# Minibinder changes against a DUF899 domain-containing protein

Target sequence: MTASTGNATQAKQSFMRTPPVVSPRDWEAARQRLLVNEKAHTRARDALAAERRRMPWMAVDTAYTFLGPAGKLSLLDLFDGRRQLIVYRAFFEPGVYGWPEHACRGCSMVADQVAHVAHLNARDTTLVFLSRAPQPDIARLKQSMGWHMPWFTITDSFDADFGVHEWHGTNVFYRDGDRVYRTYFLNNRGDEQMGGTWNYLDITPLGRQETWEDSPEGYPQTPTYKWWNWHDSYVADAAPDRKWVEISDAGEAAFRKESAAKSGKPDAAPPAACVHCRDD

Starting binder: MILLVIIVYDKEEKKWFLEFPDGKVYSFDYLYQVYAFLKKKGAKKAMVLDIEFSDEAITFYVLIKFD

Backbone model:
Amino acid sequence: MTASTGNATQAKQSFMRTPPVVSPRDWEAARQRLLVNEKAHTRARDALAAERRRMPWMAVDTAYTFLGPAGKLSLLDLFDGRRQLIVYRAFFEPGVYGWPEHACRGCSMVADQVAHVAHLNARDTTLVFLSRAPQPDIARLKQSMGWHMPWFTITDSFDADFGVHEWHGTNVFYRDGDRVYRTYFLNNRGDEQMGGTWNYLDITPLGRQETWEDSPEGYPQTPTYKWWNWHDSYVADAAPDRKWVEISDAGEAAFRKESAAKSGKPDAAPPAACVHCRDD
Amino acid sequence: MILLVIIVYDKEEKKWFLEFPDGKVYSFDYLYQVYAFLKKKGAKKAMVLDIEFSDEAITFYVLIKFD
């Protein structure tokens, strides 16, 4: 074939060390050799899932309150009559990047990759998202992004009590009647195992195109996470829209009141000064 | 008035830090507390200019508007 298809990309292609082009028979042989390792990985993944099913359970205080479109919900209500609950804490509230039009970019990618929940529901499992944003803002976000999963507002310390020290995380719960147990937690790159986009990219020649990947010489790589965007924002390839956003304390005020009530002490202490910040 | 602040999540310490232009730094357990603190100091609006990710930290560069 002529190189004319590559003129605009010729400088890019001339720096990539692409693999050899081989016969169909040699390709099939190479594919089968890789498949041995892939089958071993499948067996290891199954074994790890078996370990997760044997994780001990932690009893959970059910005295949490959430807000949904129709009003207040308890932790038990989130199960929606099923025995298993997956909760994703999504970073969407006043004062964070993308508010009020968008959630956190990573959380938005997770939301985009949620399969139709009917399949989970058929296996006695409910998936919900939680954020500190008011319900009208969550409803607007879901409408604009085309998301359908149940998504409720945290009104208390639920996310903090269950290990979300960063802006996102996944908790798994099981109910036995009115008793609730925490059975599993993950965050950070652990979320990738549930993400279809990452799984599709991982089987392509170029991969995720991120600098942490072990890729052939000259393959495109950008800084980790920097390409991540809201699904409605890729086309412009422009800098993120920077807007002045009101600093709201509605969720913070509710959290502060709840924390004080639980401890019996007012939340009046100023933040601590950094011990490593010295004067001259 | 408009100030540029730097808000950092330290992944090892599992804490948020807020740095003002004069070099003062405050620590918090949660990001919402950073913004609550800014609001108590009179901040009205924020604009996130950029976010940097590293193995050690997540850094927000934020303009804060008072008045």

The structures and binding effects below may be plausible, but all are computed and none is measured.

## p.Val25His/p.Tyr30Arg

Binder Val25, in strand 3, pairs backbones with target Cys274, while binder loop residue Tyr30 rests on target Ala160. This mutant scores above the starting design and becomes the current lead.

His25 keeps the pairing and also reaches target Cys277 and Arg278. Arg30 forms a salt bridge with target Glu166 and hydrogen-bonds to the His165 backbone. These gains may outweigh repulsion from nearby target Arg89 and Arg132, though neither change is tested alone.

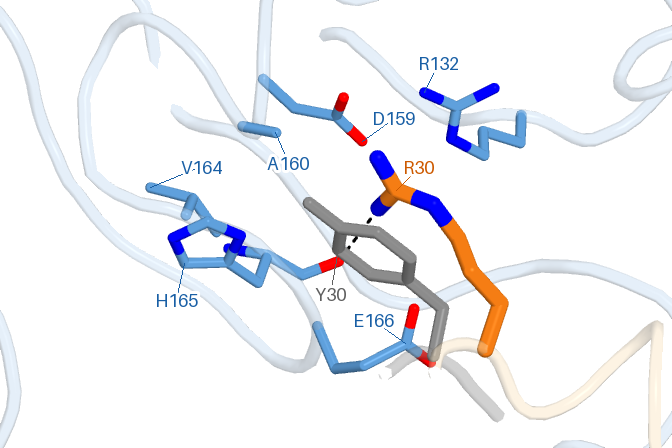
p.Tyr30Arg near target Arg132, His165 and Glu166, with the old side chain gray, the new one orange and target residues blue. Here and below, any dashes link polar atoms that lie close in one sampled model; the text counts only contacts that most of the models share.

## p.Phe17His/p.Tyr32Leu

Binder Phe17, in strand 2, lies against target Cys274, His276 and Cys277. The binder's helical Tyr32 contacts target Gly251 and Phe255. The pair is predicted to destabilize the complex, so the lead stands.

No reliable binding mode emerges. Both side chains shrink, which could leave their patches poorly covered.

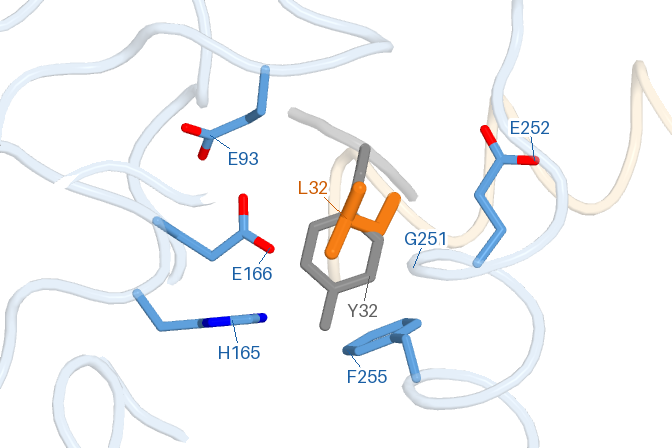
p.Tyr32Leu beside target Gly251, Glu252 and Phe255.

## p.Ser27Lys/p.Asp50Gln

In binder strand 3, Ser27 pairs backbones with target Ala272; in strand 4, Asp50 only grazes target Lys226. By the model, this mutant is far less likely to bind and is dropped.

Its placement is uncertain. Lysine might crowd the strand pairing, and glutamine gives up any charge attraction to the target lysine.

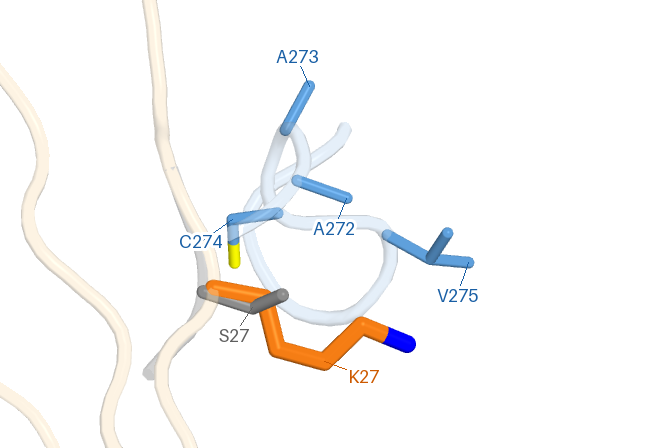
p.Ser27Lys overlaid on the earlier pose, by target Ala272, Ala273 and Cys274.

## p.Trp16Tyr/p.Tyr35Val

Trp16, in binder strand 2, sits against target Glu166 and Trp167. Tyr35, on the binder helix, touches target Gly95 and Ile247. The mutant is expected to be a stronger binder and takes over as the current lead.

Tyr16 hydrogen-bonds to both target neighbors, plausibly because its hydroxyl suits this partly polar spot. Val35 retains only the Gly95 contact. Elsewhere, binder Arg30 gains a salt bridge to target Glu93 but loses its bond to His165.

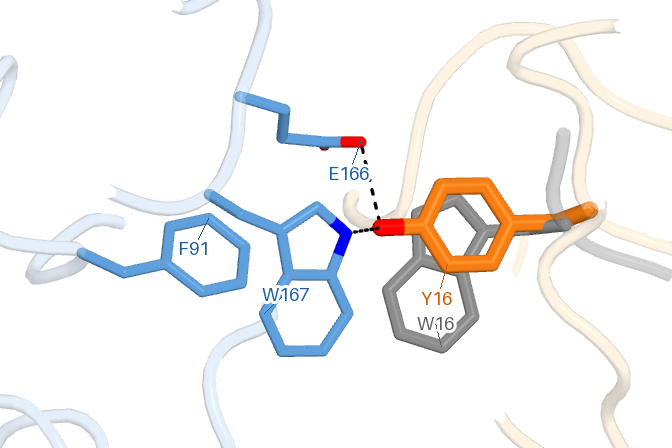
p.Trp16Tyr among target Phe91, Glu166 and Trp167.

## p.Tyr16Asp/p.Lys45Ala

Binder Tyr16 holds those new hydrogen bonds, and strand 4 residue Lys45 lies along target Trp244, Val245 and Glu246. The result scores far below the current lead, which is kept.

The model cannot place it confidently. Aspartate would bring a negative charge toward target Glu166, while alanine removes most of a packing side chain; either could be costly.

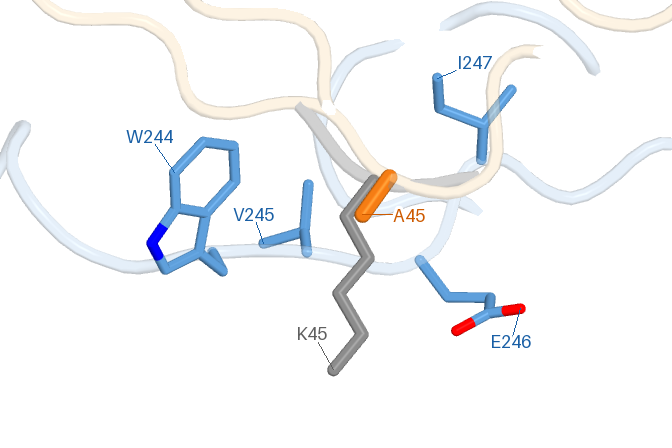
p.Lys45Ala overlaid on the earlier pose, along target Trp244, Val245 and Glu246.

## p.Phe28Leu/p.Ala36Thr

Phe28, in binder strand 3, leans on target Pro271, and the binder's helical Ala36 brushes target Glu252. A much weaker binder is predicted, and neither change is retained.

Leu28 finds no consistent partner, while Thr36 remains marginal. Binder Tyr16, Arg30 and Tyr32 also lose contacts, so losing the ring may disturb the wider fit.

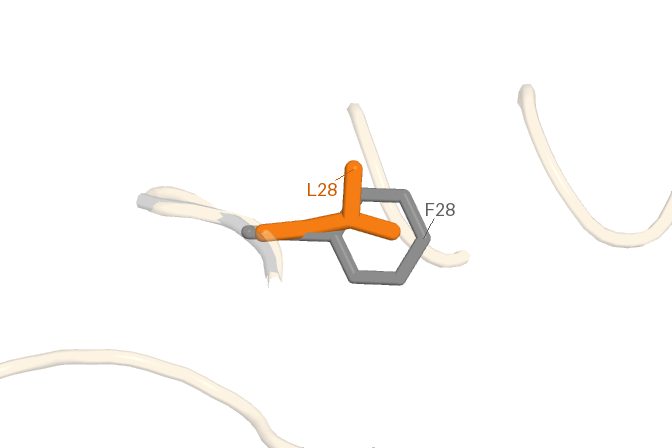
p.Phe28Leu with the old binder overlaid on the new pose and no target residue near enough to draw.

## p.Tyr32Glu/p.Lys65Met

Binder Tyr32 now contacts target Phe255, Arg256 and Ser259, while Lys65, in binder strand 5, lies on target Trp244. These changes are predicted to destabilize the complex severely, leaving the lead in place.

There is no dependable pose. Glutamate is probably a poor substitute for a ring against phenylalanine, and methionine removes a positive charge beside tryptophan.

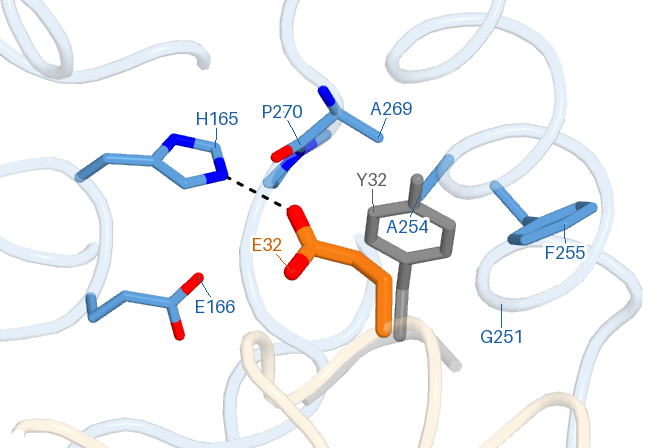
p.Tyr32Glu near target Gly251, Ala254 and Phe255.

## p.Lys44Arg/p.Lys65Asp

Lys44, in binder strand 4, pairs backbones with target Ile247, and binder Lys65 again starts on target Trp244. This mutant falls far below the current lead in score and is set aside.

Both contacts survive, so they do not explain the drop. One possibility is that tryptophan's electron-rich face prefers a cation to aspartate.

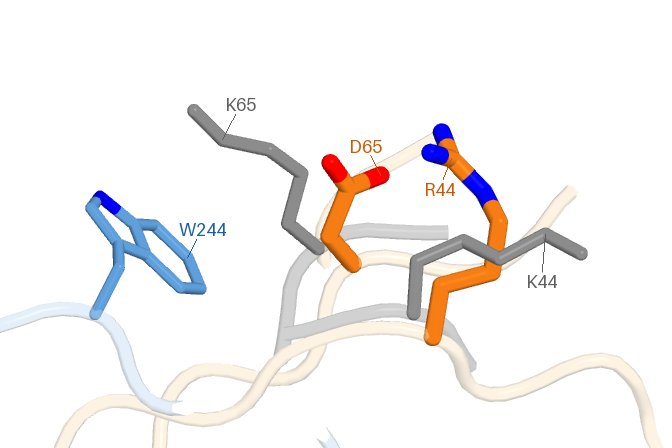
p.Lys44Arg/p.Lys65Asp with target Trp244.

## p.Arg30Tyr/p.Tyr32Phe

Binder Arg30 forms salt bridges with target Glu93 and Glu166, while binder Tyr32 covers the patch around target Phe255. The model makes this mutant much less likely to bind, so the lead is unchanged.

Tyr30 touches target Glu166 but cannot form either salt bridge. Phe32 keeps Phe255 and trades Arg256 and Ser259 for Glu252. The lost charge is a likely cause, though the missing hydroxyl may matter too.

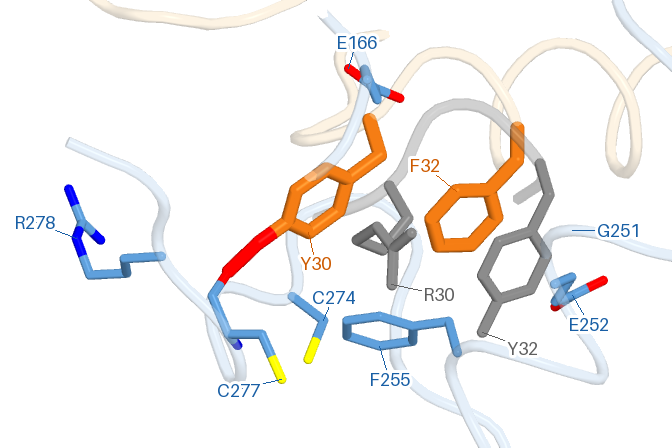
p.Arg30Tyr/p.Tyr32Phe near target Glu166, Glu252 and Phe255.

## p.Ala43Tyr/p.Ala46Arg

Binder loop residue Ala43 skims target Ile247. Ala46, in strand 4, rests on that isoleucine and pairs backbones with target Val245. The mutant scores about level with the current lead and is not carried forward.

Tyr43 stays peripheral. Arg46 preserves the pairing and adds a hydrogen bond to the target Val96 backbone, but binder Arg30 exchanges its Glu93 salt bridge for a bond to target His165. Gains and losses may cancel.

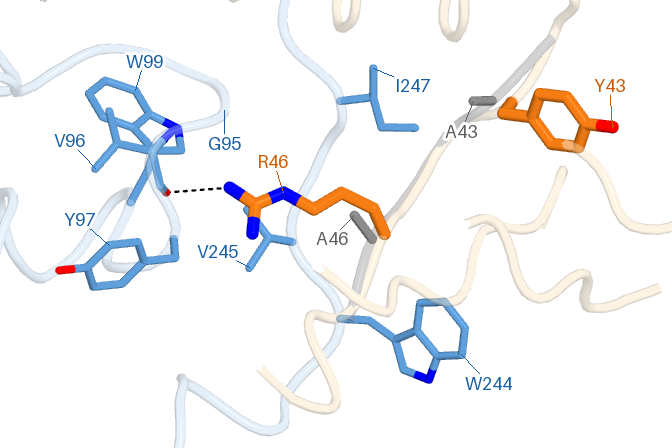
p.Ala43Tyr/p.Ala46Arg near target Val96, Val245 and Ile247, with the old binder overlaid on the new pose.

## p.Arg30His/p.Tyr32Glu

In the current lead, binder Arg30 bridges target Glu93 and Glu166, and binder Tyr32 meets target Phe255. Predicted binding is far weaker with these changes, and both are discarded.

No convincing pose is found. Histidine is shorter and mostly neutral, and glutamate adds negative charge near target Glu252, so the pair probably suits this acidic area poorly.

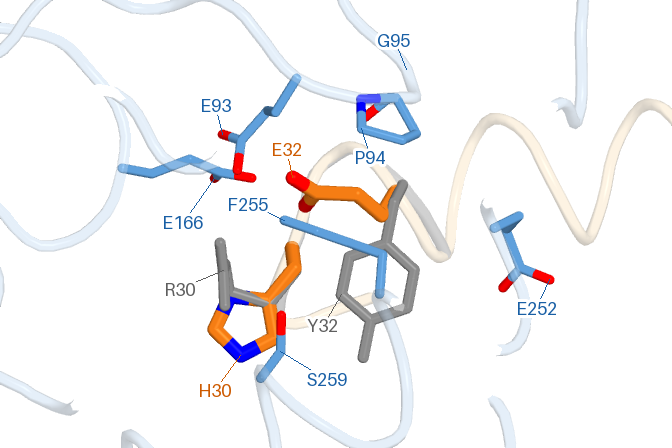
p.Arg30His/p.Tyr32Glu overlaid on the earlier pose, near target Glu93, Glu166 and Phe255.

## p.Tyr9Ile/p.Tyr26Met

Tyr9, in binder strand 1, packs against target Trp167, and Tyr26, in strand 3, against target Cys277. The mutant scores well below the current lead, which stays.

Its binding mode is unresolved. Two aromatic rings disappear together, and their aliphatic replacements may not reproduce the fit.

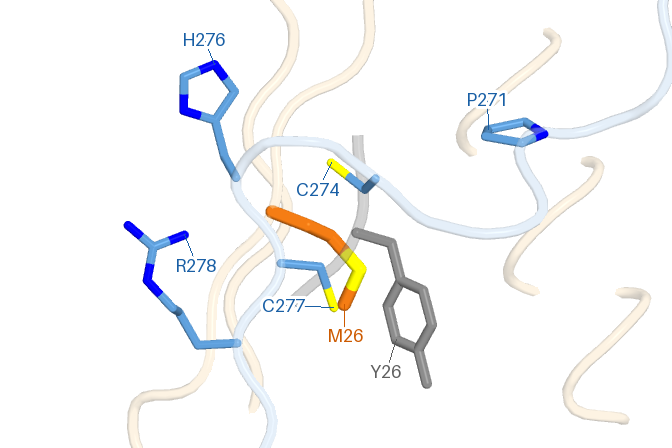
p.Tyr26Met beside target Cys274, His276 and Cys277.

## p.Tyr9Leu/p.Tyr32Trp

These changes replace the binder tyrosines on target Trp167 and Phe255, respectively. The complex is predicted to be greatly destabilized, and the lead holds.

Again the model settles on no trustworthy arrangement. Leucine lacks a flat face for the target tryptophan, while the larger ring at binder position 32 might not fit.

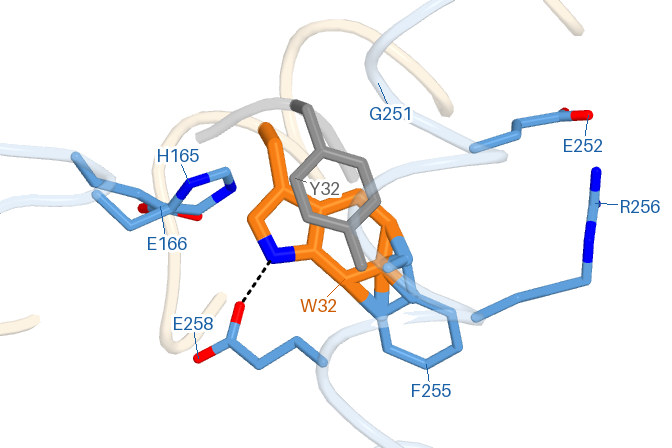
p.Tyr32Trp near target Glu252, Phe255 and Arg256.

## p.Lys24Leu/p.Lys40Arg

Neither Lys24, in binder strand 3, nor Lys40, on the binder helix, has a lasting target contact. By the model, this mutant is more likely to bind, making it the current lead.

Leu24 settles against target Cys274 and Cys277, whereas Arg40 only just reaches target Pro270. Binder Val48 also gains a backbone hydrogen bond to target Tyr97. Nonpolar packing on the cysteines is a plausible contributor.

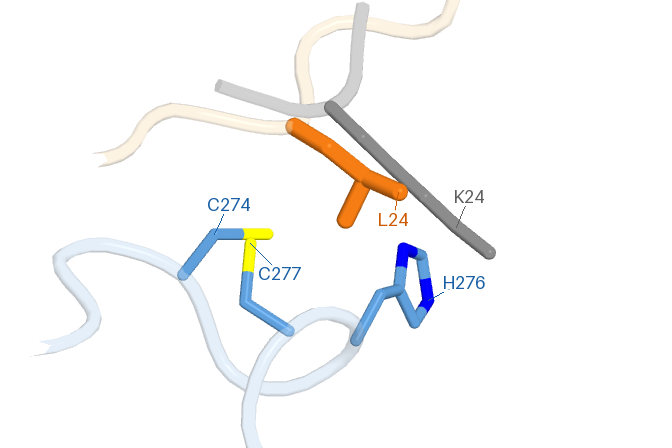
p.Lys24Leu next to target Cys274, His276 and Cys277.

## p.Gln33Trp/p.Lys65Arg

The binder's helical Gln33 has no regular target partner, and binder Lys65 lies on target Trp244. This combination is predicted to stabilize the complex and becomes the current lead.

Trp33 spreads across target Phe255, Arg256, Ala269 and Pro270, while Arg65 keeps a positive charge on Trp244. The pose shifts: binder Asp29 and Arg30 hydrogen-bond to target His165, and Arg30 releases Glu93. Burying the large ring probably helps, but its effect is not isolated.

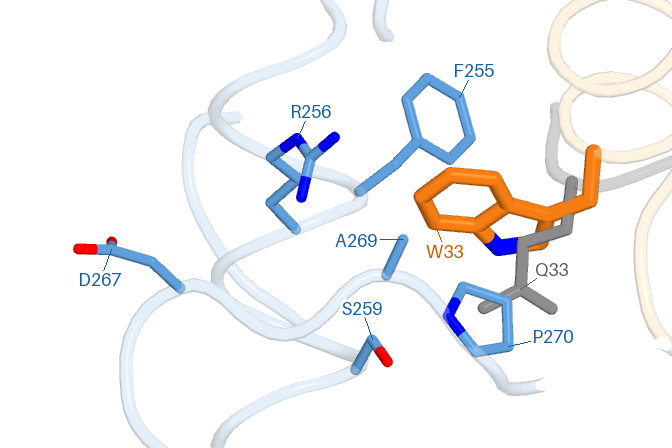
p.Gln33Trp among target Phe255, Arg256, Ala269 and Pro270.

## p.Tyr9Lys/p.Arg30Lys

Binder Tyr9 rests on target Trp167. Binder Arg30 now contacts target His165 and Phe255 and forms salt bridges with Glu166 and Glu258. The mutant is expected to be a far weaker binder and does not replace the lead.

Its position cannot be assigned with confidence. Lys30 preserves the charge but lacks arginine's broad hydrogen-bonding group, and losing the Tyr9 ring could equally be responsible.

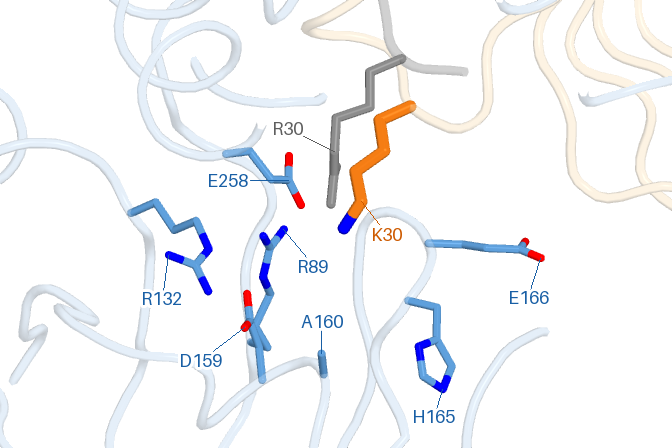
p.Arg30Lys near target His165, Glu166 and Glu258.

## What this target wants from a binder

The best design carries p.Trp16Tyr/p.Lys24Leu/p.Val25His/p.Tyr30Arg/p.Gln33Trp/p.Tyr35Val/p.Lys40Arg/p.Lys65Arg. It scores far above the start, with a confidently predicted interface.

Final binder: MILLVIIVYDKEEKKYFLEFPDGLHYSFDRLYWVVAFLKRKGAKKAMVLDIEFSDEAITFYVLIRFD

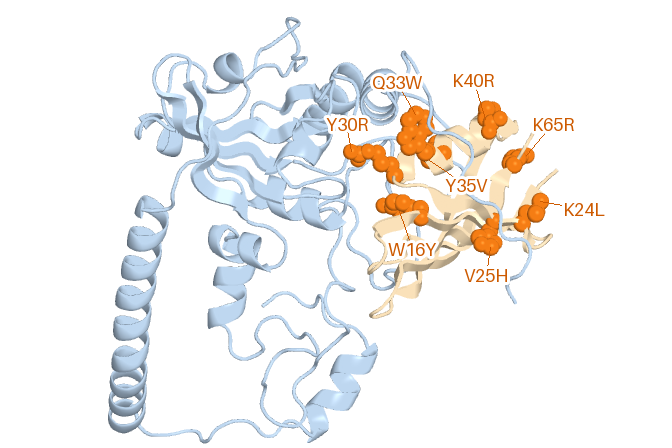
The final complex, with the target pale blue, the binder pale orange and side chains that differ from the start as orange spheres.

The predictions favor a binder strand that pairs with the target, with Lys44 and Ala46 bonding through their backbones to target Ile247 and Val245. Beside it, binder Ile2, Met47 and Leu63 supply nonpolar cover for target Trp244, joined by long cations at binder positions 45 and 65. Binder Val48 and Ile51 cover target Tyr97.

Around target Glu166 and Trp167, the favored binder residues are tyrosines at 9 and 16 and arginine at 30. Target Phe255 is best served by binder Tyr32, which also hydrogen-bonds to target Asp249 and Glu252 in the final model, together with Trp33. Binder Leu24 and His25 arrive in improved mutants, but of the two only His25 keeps a clear contact, with target His276.

The predictions argue against replacing binder Tyr9, Phe28, Arg30 or Tyr32, and against acidic side chains at binder positions 16, 32 and 65. Since every mutant combines two changes, these single-position preferences remain inferences.